# Mutating a minibinder against the ferric uptake regulator

The target was a bacterial ferric uptake regulator of the Fur family: MQQRDNRLTALKLEQFKETCKSHQIKLTPQRLLIYEELMTTDEHPSTDMLYQRVRTIFPTISFDTVNRTLLTFHELGLAEIVGGTGNSKRFDGDTTKHHHFQCLKCKKIFDVNYEPYNQLEVSQELEERFQVLRANVYLEGYCDQCKE

The starting design was a 73-residue minibinder: MRVRVAGLDIEVVSPNEVIARAEDDGRILSARLRLYDDGDIPQTPDPDISPEIAARAAREGIRVLSALALASQ

Predicted starting complex, target first:
């Protein structure tokens, strides 16, 4: 498990406070705890993975509380749901534009930072029909630990 | 009851509530934290408290209250 730099976490916590204030959402200890746990991991956790981590500090928290909190974070733009066809949603606290790779064997999700993917064209036909808000690349395959 | 942990002075005011205090730039800042499973308990930190201190207070306040609940079983 890898933790992010404390300075980056401080910037994200300030953003969290401002976003909650602007949406009139109360800044509760549970929301702070869940957000901090999400921001300090690069595992792209599912609700269950994050729930198990949060339970080590808050044993009586419910799975539903963690799930509803993560969905609220997504609605507010504080977390992204990683694209794909998996059975459970995977969450990313890093909302900057980037792409993902998922290993089909170990199920780990990796950040993909490749500038040409940031320049994907949305066809004029689609832009005329839809308001396209986001386009991301999601890759599947086998990671270096799992290939062959 | 008071516990000093992670640079905080945590005062337990009830089985589900603490006041966390920290020194920041020569000032004593505080946050009152009330804890329920359903998650919508207001946190009323000092307006000047940094988000880092507020997050630390939440984490350590939850730990203190959880430890006391387990000890009482």
């Amino acid at each position: 498990m890898q933790q992010r730099d404390n300075r980056l976490t401080a910037l994200k916590l300030e953003q969290f406070k401002e976003t909650c204030k602007s949406h009139q959402i109360k800044l509760t200890p549970q929301r702070l705890l869940i957000y901090e746990e999400l921001m300090t991991t690069d595992e792209h956790p599912s609700t269950d993975m994050l729930y198990q981590r949060v339970r080590t500090i808050f044993p009586t928290i419910s799975f539903d509380t963690v799930n509803r909190t993560l969905l609220t974070f997504h609605e507010l733009g504080l977390a992204e749901i990683v694209g794909g066809t998996g059975n459970s949603k995977r969450f990313d606290g890093d909302t900057t534009k980037h792409h993902h790779f998922q290993c089909l064997k170990c199920k780990k999700i990796f950040d993909v930072n490749y500038e040409p993917y940031n320049q994907l064209e949305v066809s004029q036909e689609l832009e005329e029909r839809f308001q396209v808000l986001r386009a991301n690349v999601y890759l599947e395959g086998y990671c270096d630990q799992c290939k062959e | 009851m008071r516990v000093r942990v992670a640079g905080l002075d945590i005062e337990v005011v009830s089985p589900n509530e603490v006041i966390a205090r920290a020194e920041d730039d020569g000032r004593i800042l505080s946050a009152r934290l009330r804890l329920y499973d359903d998650g919508d308990i207001p946190q009323t930190p000092d307006p000047d408290i940094s988000p880092e201190i507020a997050a630390r207070a939440a984490r350590e306040g939850i730990r203190v209250l959880s430890a006391l609940a387990l000890a009482s079983q």

The site on Fur combined helices and loops. It offered nonpolar side chains (Leu13, Leu27, Pro29, Leu32, Leu33, Ile57, Phe58), basic ones (Lys17, Lys26, Arg31) and acidic ones (Glu14, Glu36, Glu37). Below, target residues are marked as Fur's, and all others belong to the binder.

Every structure, gain and loss described here was a computational estimate, not a measurement. Each design was built on the best design so far and compared with it. The starting binder could not be placed reliably on Fur.

## Design 1: Leu33Arg, Leu35Phe and Arg59Asn

Together, Leu33Arg, Leu35Phe and Arg59Asn were predicted to destabilize the complex. They put a charge on strand 4, enlarged a loop side chain and removed a charge from helix 1. Neither version had a dependable binding geometry, so contacts could not explain the loss.

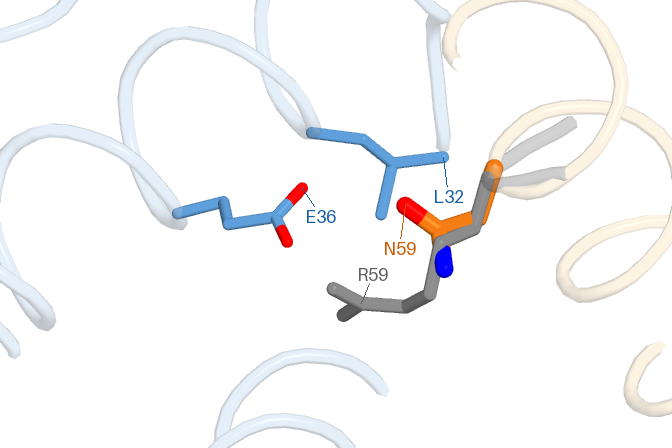
Arg59Asn near Fur Leu32 and Glu36, with the old binder overlaid on the new pose, the old side chain gray, the new one orange and target residues blue. In every panel, a dashed line is a polar contact in that particular model; a bond that most other predictions lack is treated as absent in the text.

## Design 2: Ile62Thr and Ser66Asn

With Ile62Thr and Ser66Asn in helix 1, the binder was predicted to bind more weakly. Its placement remained uncertain. Threonine and asparagine are both polar and mediocre helix formers, so either might have contributed.

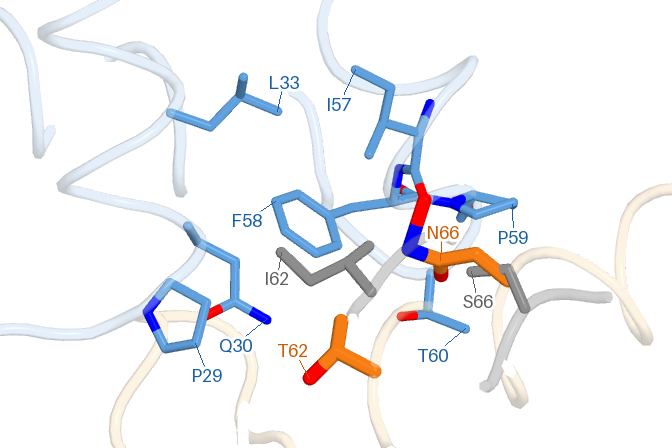
Ile62Thr and Ser66Asn beside Fur Pro29, Leu33, Ile57 and Phe58.

## Design 3: Leu33Lys, Asp40Leu and Ile62Met

Combining Leu33Lys, Asp40Leu and Ile62Met was also predicted to destabilize the complex. Strand 4 gained a positive charge, a loop lost a negative one, and helix 1 received a more flexible side chain. There was no trustworthy interface to show which mattered.

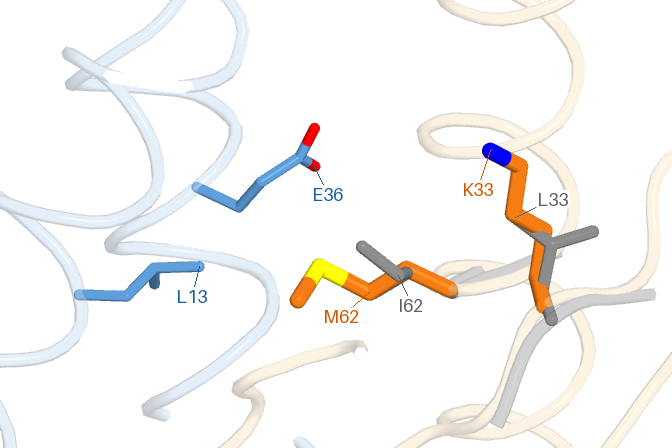
Ile62Met and Leu33Lys in an overlay with Fur Leu13 and Glu36.

## Design 4: Arg59Asn and Ile62Leu

The binder carrying Arg59Asn and Ile62Leu was predicted to bind more weakly, leaving the start as the best design so far. Helix 1 lost a long cationic side chain, while position 62 changed only its branching. The binding geometry was still unresolved.

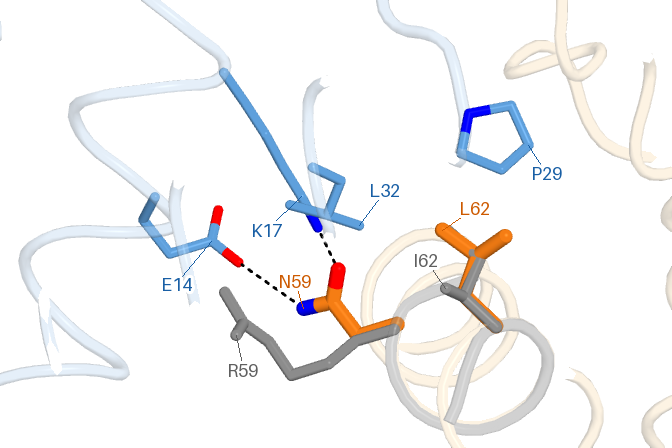
Arg59Asn and Ile62Leu in an overlay with Fur Glu14, Lys17, Pro29 and Leu32.

## Design 5: Ala55Pro and Ile62Leu

Pairing Ala55Pro with Ile62Leu was predicted to stabilize the complex, and both were carried forward. A well-defined interface appeared, with Pro55 against Fur Leu13 and Glu36, and Leu62 among Fur Pro29, Leu33 and Phe58, a nonpolar patch suited to leucine.

Neither mutation could take sole credit. Since Design 4 also contained Leu62, the difference between the two lay in adding Pro55, keeping Arg59, or both.

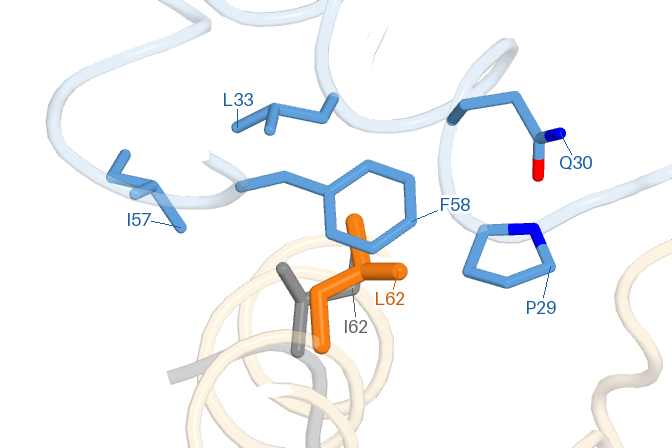
Ile62Leu with Fur Pro29, Gln30, Leu33, Ile57 and Phe58.

## Design 6: Pro42Ser

Pro42Ser alone was predicted to destabilize the complex severely and was dropped. The loop proline had rested against Fur Lys26, whereas the serine version had no reliable placement. Proline probably supplied both a nonpolar surface for the lysine's carbon chain and a restraint on the loop's shape.

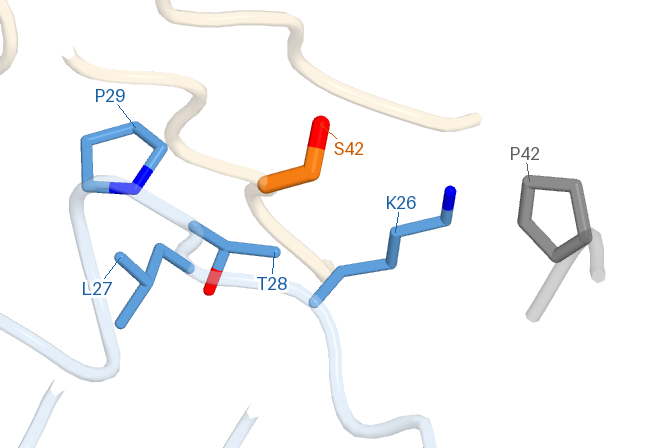
Pro42Ser overlaid on the earlier pose, with Fur Lys26, Leu27, Thr28 and Pro29.

## Design 7: Leu35Met, Pro42Ala and Leu62Phe

With Leu35Met, Pro42Ala and Leu62Phe, the binder was predicted to bind far more weakly. Leu35 and Leu62 had both touched Fur Pro29 and Phe58, and Pro42 had met Fur Lys26. Afterward, no clear interface remained. Phenylalanine may have crowded the nonpolar patch, but losing Pro42 was also a plausible cause, given Design 6.

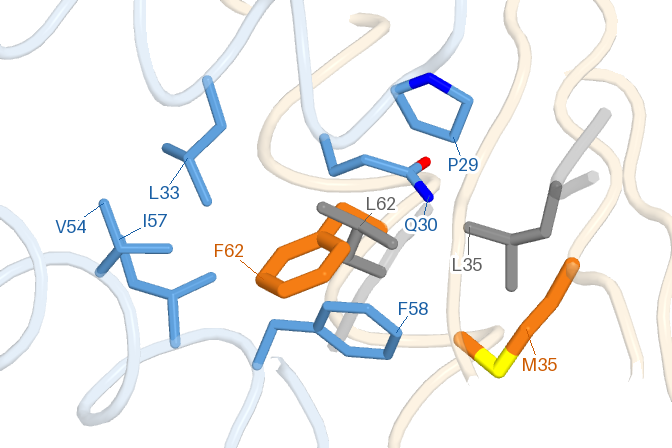
Leu62Phe and Leu35Met overlaid on the earlier pose, with Fur Pro29, Leu33, Ile57 and Phe58.

## Design 8: Tyr36Phe

Tyr36Phe was predicted to destabilize the complex. This loop tyrosine had lain against Fur Lys26 and Thr28, and removing just its hydroxyl left the docking uncertain. No hydrogen bond to Fur had been assigned to that group, so the contacts did not explain its value.

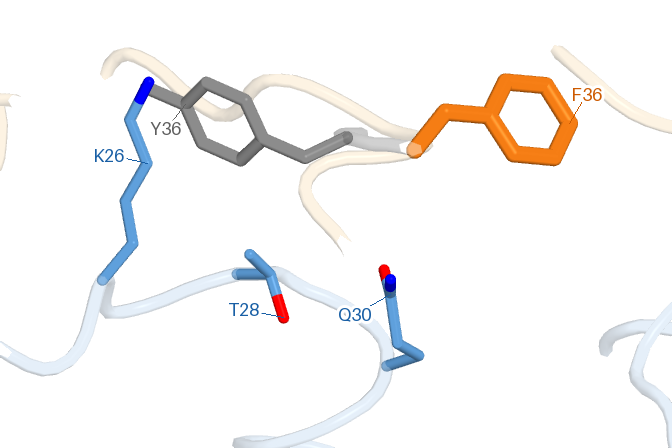
Tyr36Phe beside Fur Lys26, Thr28 and Gln30.

## Design 9: Asp38Met and Asp46Ile

The loop mutations Asp38Met and Asp46Ile gave a binder predicted to bind more weakly. Asp38 had formed a salt bridge with Fur Arg68 and a hydrogen bond with Fur Thr65, despite sitting near the like-charged Fur Asp64. Asp46 had paired with Fur Lys26 and hydrogen-bonded to the backbone of Fur Leu27.

The mutant could not be placed with confidence. Losing those polar interactions probably outweighed any relief from repulsion.

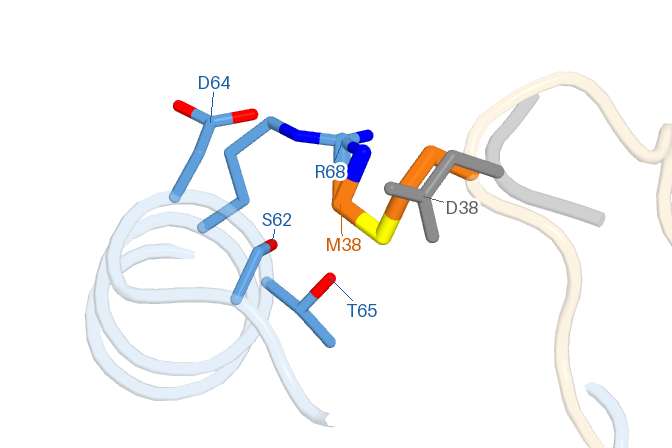
Asp38Met with Fur Ser62, Asp64, Thr65 and Arg68.

## Design 10: Ala54Met

Introducing Ala54Met into helix 1 was predicted to destabilize the complex, so Design 5 remained the best design so far. Alanine had touched Fur Leu32, while methionine gave no settled arrangement. Its long, flexible chain may have fitted poorly, though that did not rule out other large residues.

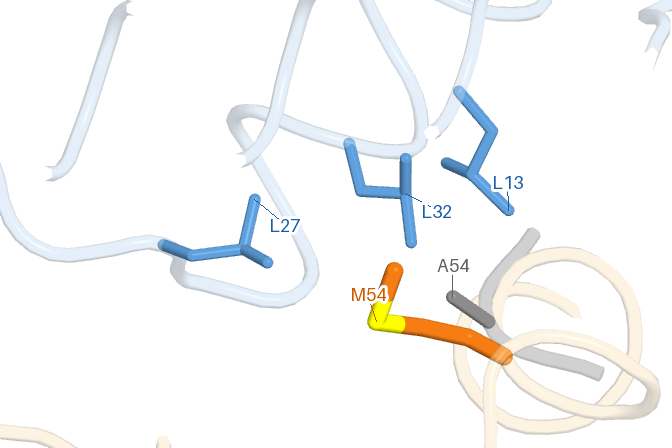
Ala54Met near Fur Leu13, Leu27 and Leu32.

## Design 11: Ile41Asp

With Ile41Asp, the binder was predicted to bind more tightly and became the best design so far. The loop isoleucine had only grazed Fur Lys26 and Arg31, whereas Asp41 made a backbone hydrogen bond to Fur Lys26. An acidic residue probably suited these basic neighbors better than a hydrocarbon did, and it may also have adjusted the loop.

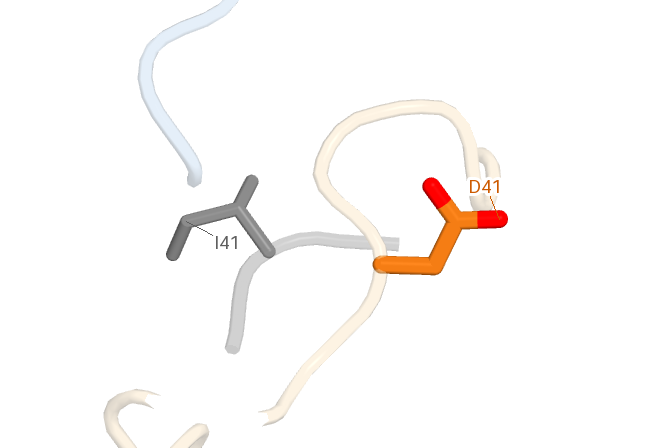
Ile41Asp with the old binder overlaid on the new pose and no Fur residue close enough to draw.

## Design 12: Ile28Arg, Asp41Val and Pro55Ala

Ile28Arg, Asp41Val and Pro55Ala were jointly predicted to destabilize the complex greatly. Ile28, on strand 4, had made no lasting target contact, Asp41 had bonded to Fur Lys26, and Pro55 had touched Fur Leu8, Leu13 and Glu36. The mutant lacked a defined binding mode. Making position 41 hydrophobic again may have hurt, but the three effects were inseparable here.

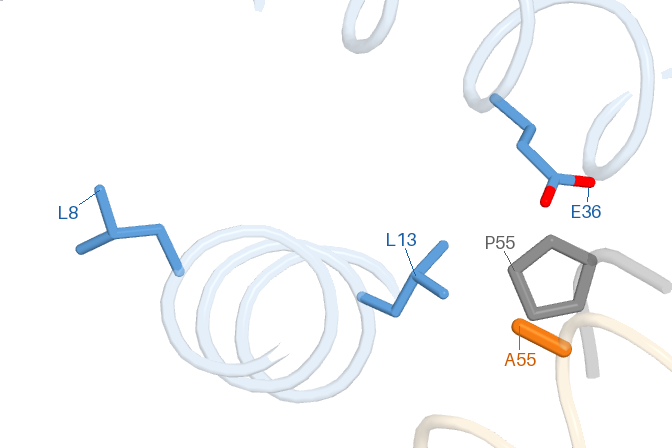
Pro55Ala with Fur Leu8, Leu13 and Glu36.

## Design 13: Ala58Leu, Arg59Gln and Leu62Met

After Ala58Leu, Arg59Gln and Leu62Met in helix 1, the binder was predicted to bind much more weakly. Ala58 had sat against Fur Pro29 and Leu32, and Leu62 against Fur Pro29, Leu33 and Phe58. Arg59 had lain along Fur Leu33 and Ile57 while forming salt bridges with Fur Glu36 and Glu37.

No dependable placement survived. Glutamine cannot form those salt bridges, and leucine may have been too bulky at position 58, but neither cause was isolated.

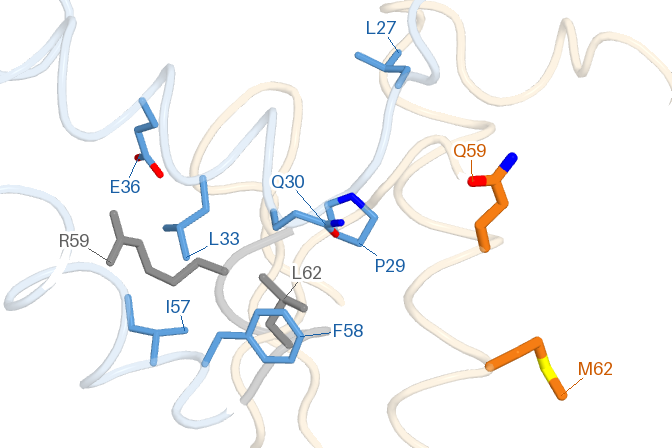
Leu62Met and Arg59Gln overlaid on the earlier pose, with Fur Pro29, Leu33, Glu36, Ile57 and Phe58.

## Design 14: Glu52Leu

Glu52Leu was predicted to destabilize the complex strongly. The helix 1 glutamate had no persistent partner on Fur, and leucine merely brushed Fur Ala10. Nearby, Pro51 lost contact with Fur Glu14, Ala54 with Fur Leu32, and Pro55 with Fur Leu8. That suggested an indirect effect on how the helix was seated.

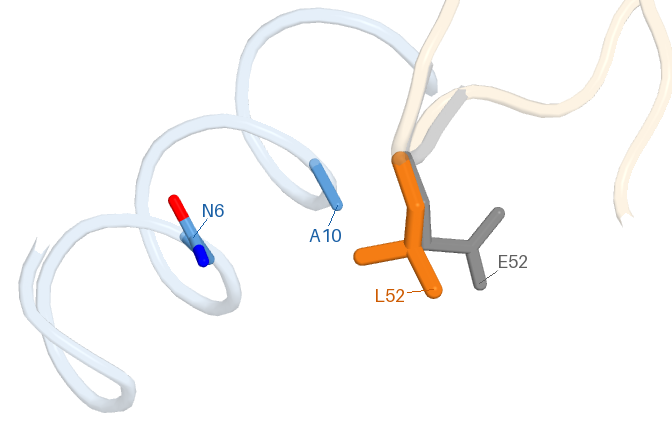
Glu52Leu near Fur Asn6 and Ala10.

## Design 15: Thr44Glu and Arg59His

The design with Thr44Glu and Arg59His was predicted to bind more weakly. Loop position 44 kept its backbone hydrogen bond to Fur Lys26. His59 still touched Fur Ile57 but lost Fur Leu33 and the salt bridges to Fur Glu36 and Glu37.

Elsewhere, Asp38 gained a hydrogen bond to Fur Thr65, and Asp41 engaged the Fur Lys26 backbone and Fur Arg31. These gains apparently could not offset the shorter, mostly neutral histidine, although Glu44 may have shared the blame.

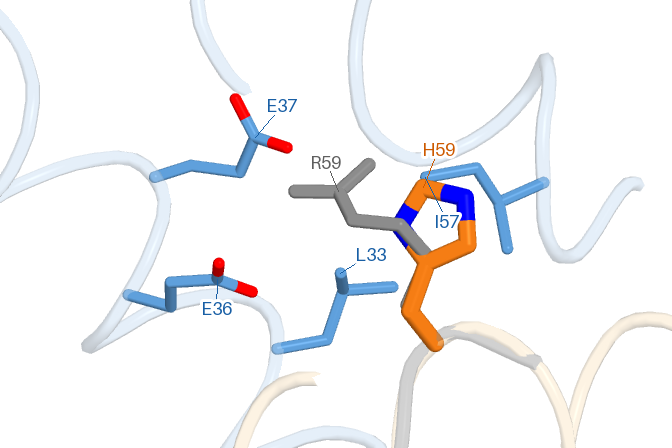
Arg59His with Fur Leu33, Glu36, Glu37 and Ile57.

## Design 16: Gln43Met, Pro51Gly and Ala54Leu

Added to Design 11, Gln43Met, Pro51Gly and Ala54Leu were predicted to stabilize the complex, and all were kept. Gln43 had lacked a steady partner, but Met43 lay against Fur Thr28 and Pro29 and hydrogen-bonded with Fur Leu27, backbone to backbone. Pro51 had touched Fur Glu14, while Gly51 only skimmed Fur Leu13. Leu54 retained the contact with Fur Leu32.

The binder also shifted. Asp40 gained a salt bridge to Fur Lys26, Pro42 met that same lysine, and Ser66 reached Fur Phe58. Thr44 lost its bond to Fur Lys26, and Ile49 let go of Fur Lys17 and Leu27.

Met43 was a plausible contributor, though it was never tested alone. Leucine's branched shape or the accompanying mutations might explain why position 54 accepted it after methionine had fared poorly.

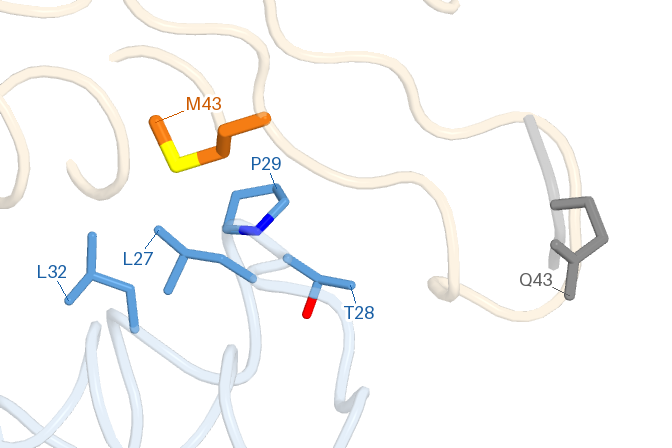
Gln43Met in an overlay with Fur Leu27, Thr28, Pro29 and Leu32.

## Design 17: Ile28Arg

On its own, Ile28Arg was predicted to destabilize the complex sharply. Neither side chain held a target contact, yet Asp40 lost its salt bridges to Fur Lys26 and Arg31. Arginine may have disturbed the binder's fold or competed for its acidic loop. It could likewise have contributed to the loss in Design 12.

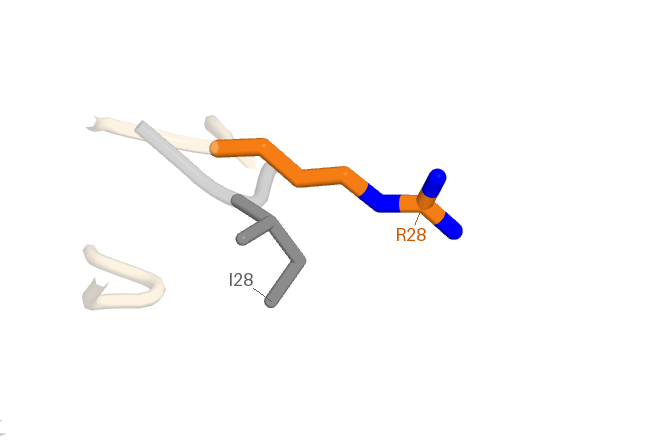
Ile28Arg, with no Fur residue close enough to draw.

## Design 18: Glu52Leu

When Glu52Leu was made in Design 16, the binder was again predicted to bind far more weakly. Glu52 still had no consistent target contact, but this time the mutant's whole placement became uncertain. Direct contacts offered no explanation. The glutamate perhaps supported the start of helix 1, where negative charge is generally favorable.

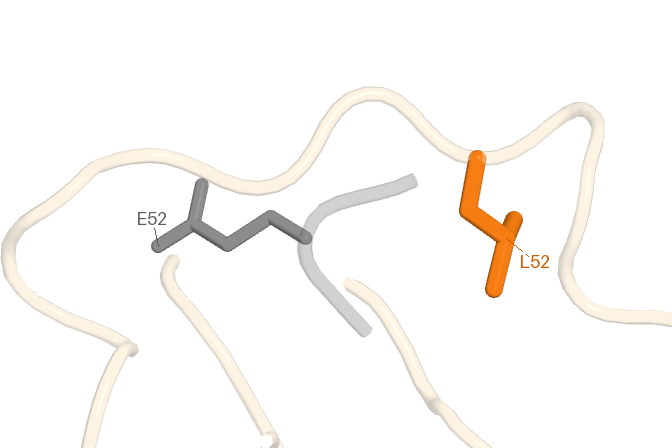
Glu52Leu overlaid on the earlier pose, with no Fur residue within drawing range.

## Design 19: Pro55Ala

The reversion Pro55Ala was predicted to stabilize the complex relative to Design 16 and was kept. Alanine retained proline's contact with Fur Leu13 but not with Fur Glu36, and Ser66 left Fur Phe58. In exchange, backbone hydrogen bonds formed between Ile49 and Fur Lys17 and between Gly51 and Fur Glu14.

Alanine restores the backbone NH that proline lacks, which may have let the helix settle better. The result also hinted that Pro55Ala was not the main problem in Design 12, although the surrounding sequence differed.

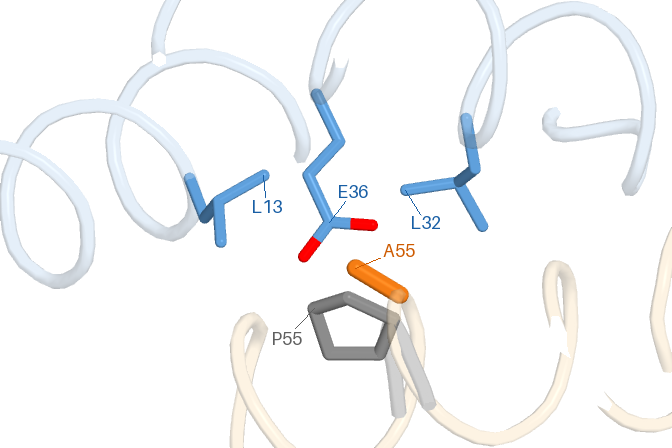
Pro55Ala with Fur Leu13, Leu32 and Glu36.

## The final design

Design 19 was the best overall: MRVRVAGLDIEVVSPNEVIARAEDDGRILSARLRLYDDGDDPMTPDPDISGEILARAAREGLRVLSALALASQ

It carried Ile41Asp, Gln43Met, Pro51Gly, Ala54Leu and Ile62Leu. It was predicted to bind far more tightly than the start, with a confidently modelled interface.

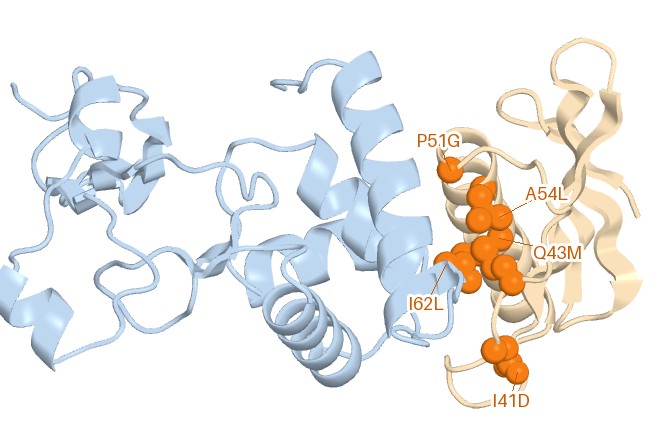
The final complex, with Fur pale blue, the binder pale orange and side chains that differ from the start as orange spheres.

## What the predictions favored against Fur

The predictions favored an aliphatic helix face over Fur's nonpolar surface. Leu54 met Fur Lys17, Leu27 and Leu32, Ala55 met Fur Leu13, and Ala58 met Fur Pro29 and Leu32. Leu62 covered Fur Pro29, Leu33 and Phe58, helped by the binder's Leu33 and Leu35, while Arg63 leaned on Fur Ile57. Position 59 appeared to need a long cation reaching Fur Glu36 and Glu37, though it was only ever changed alongside other residues.

They also favored an acidic, well-shaped loop facing Fur Lys26 and Arg31. Asp40 supplied the salt bridges, Pro42 and Met43 added nonpolar contact, and aspartate beat isoleucine at position 41. The backbones of Met43, Ile49 and Gly51 contributed hydrogen bonds.

The single mutations to avoid, by these predictions, were Pro42Ser, Glu52Leu and Ile28Arg, followed by Tyr36Phe and Ala54Met. Combinations that removed loop aspartates or Arg59 also fared poorly. Ile28 and Glu52 showed that a residue without a steady target contact was not necessarily free to change.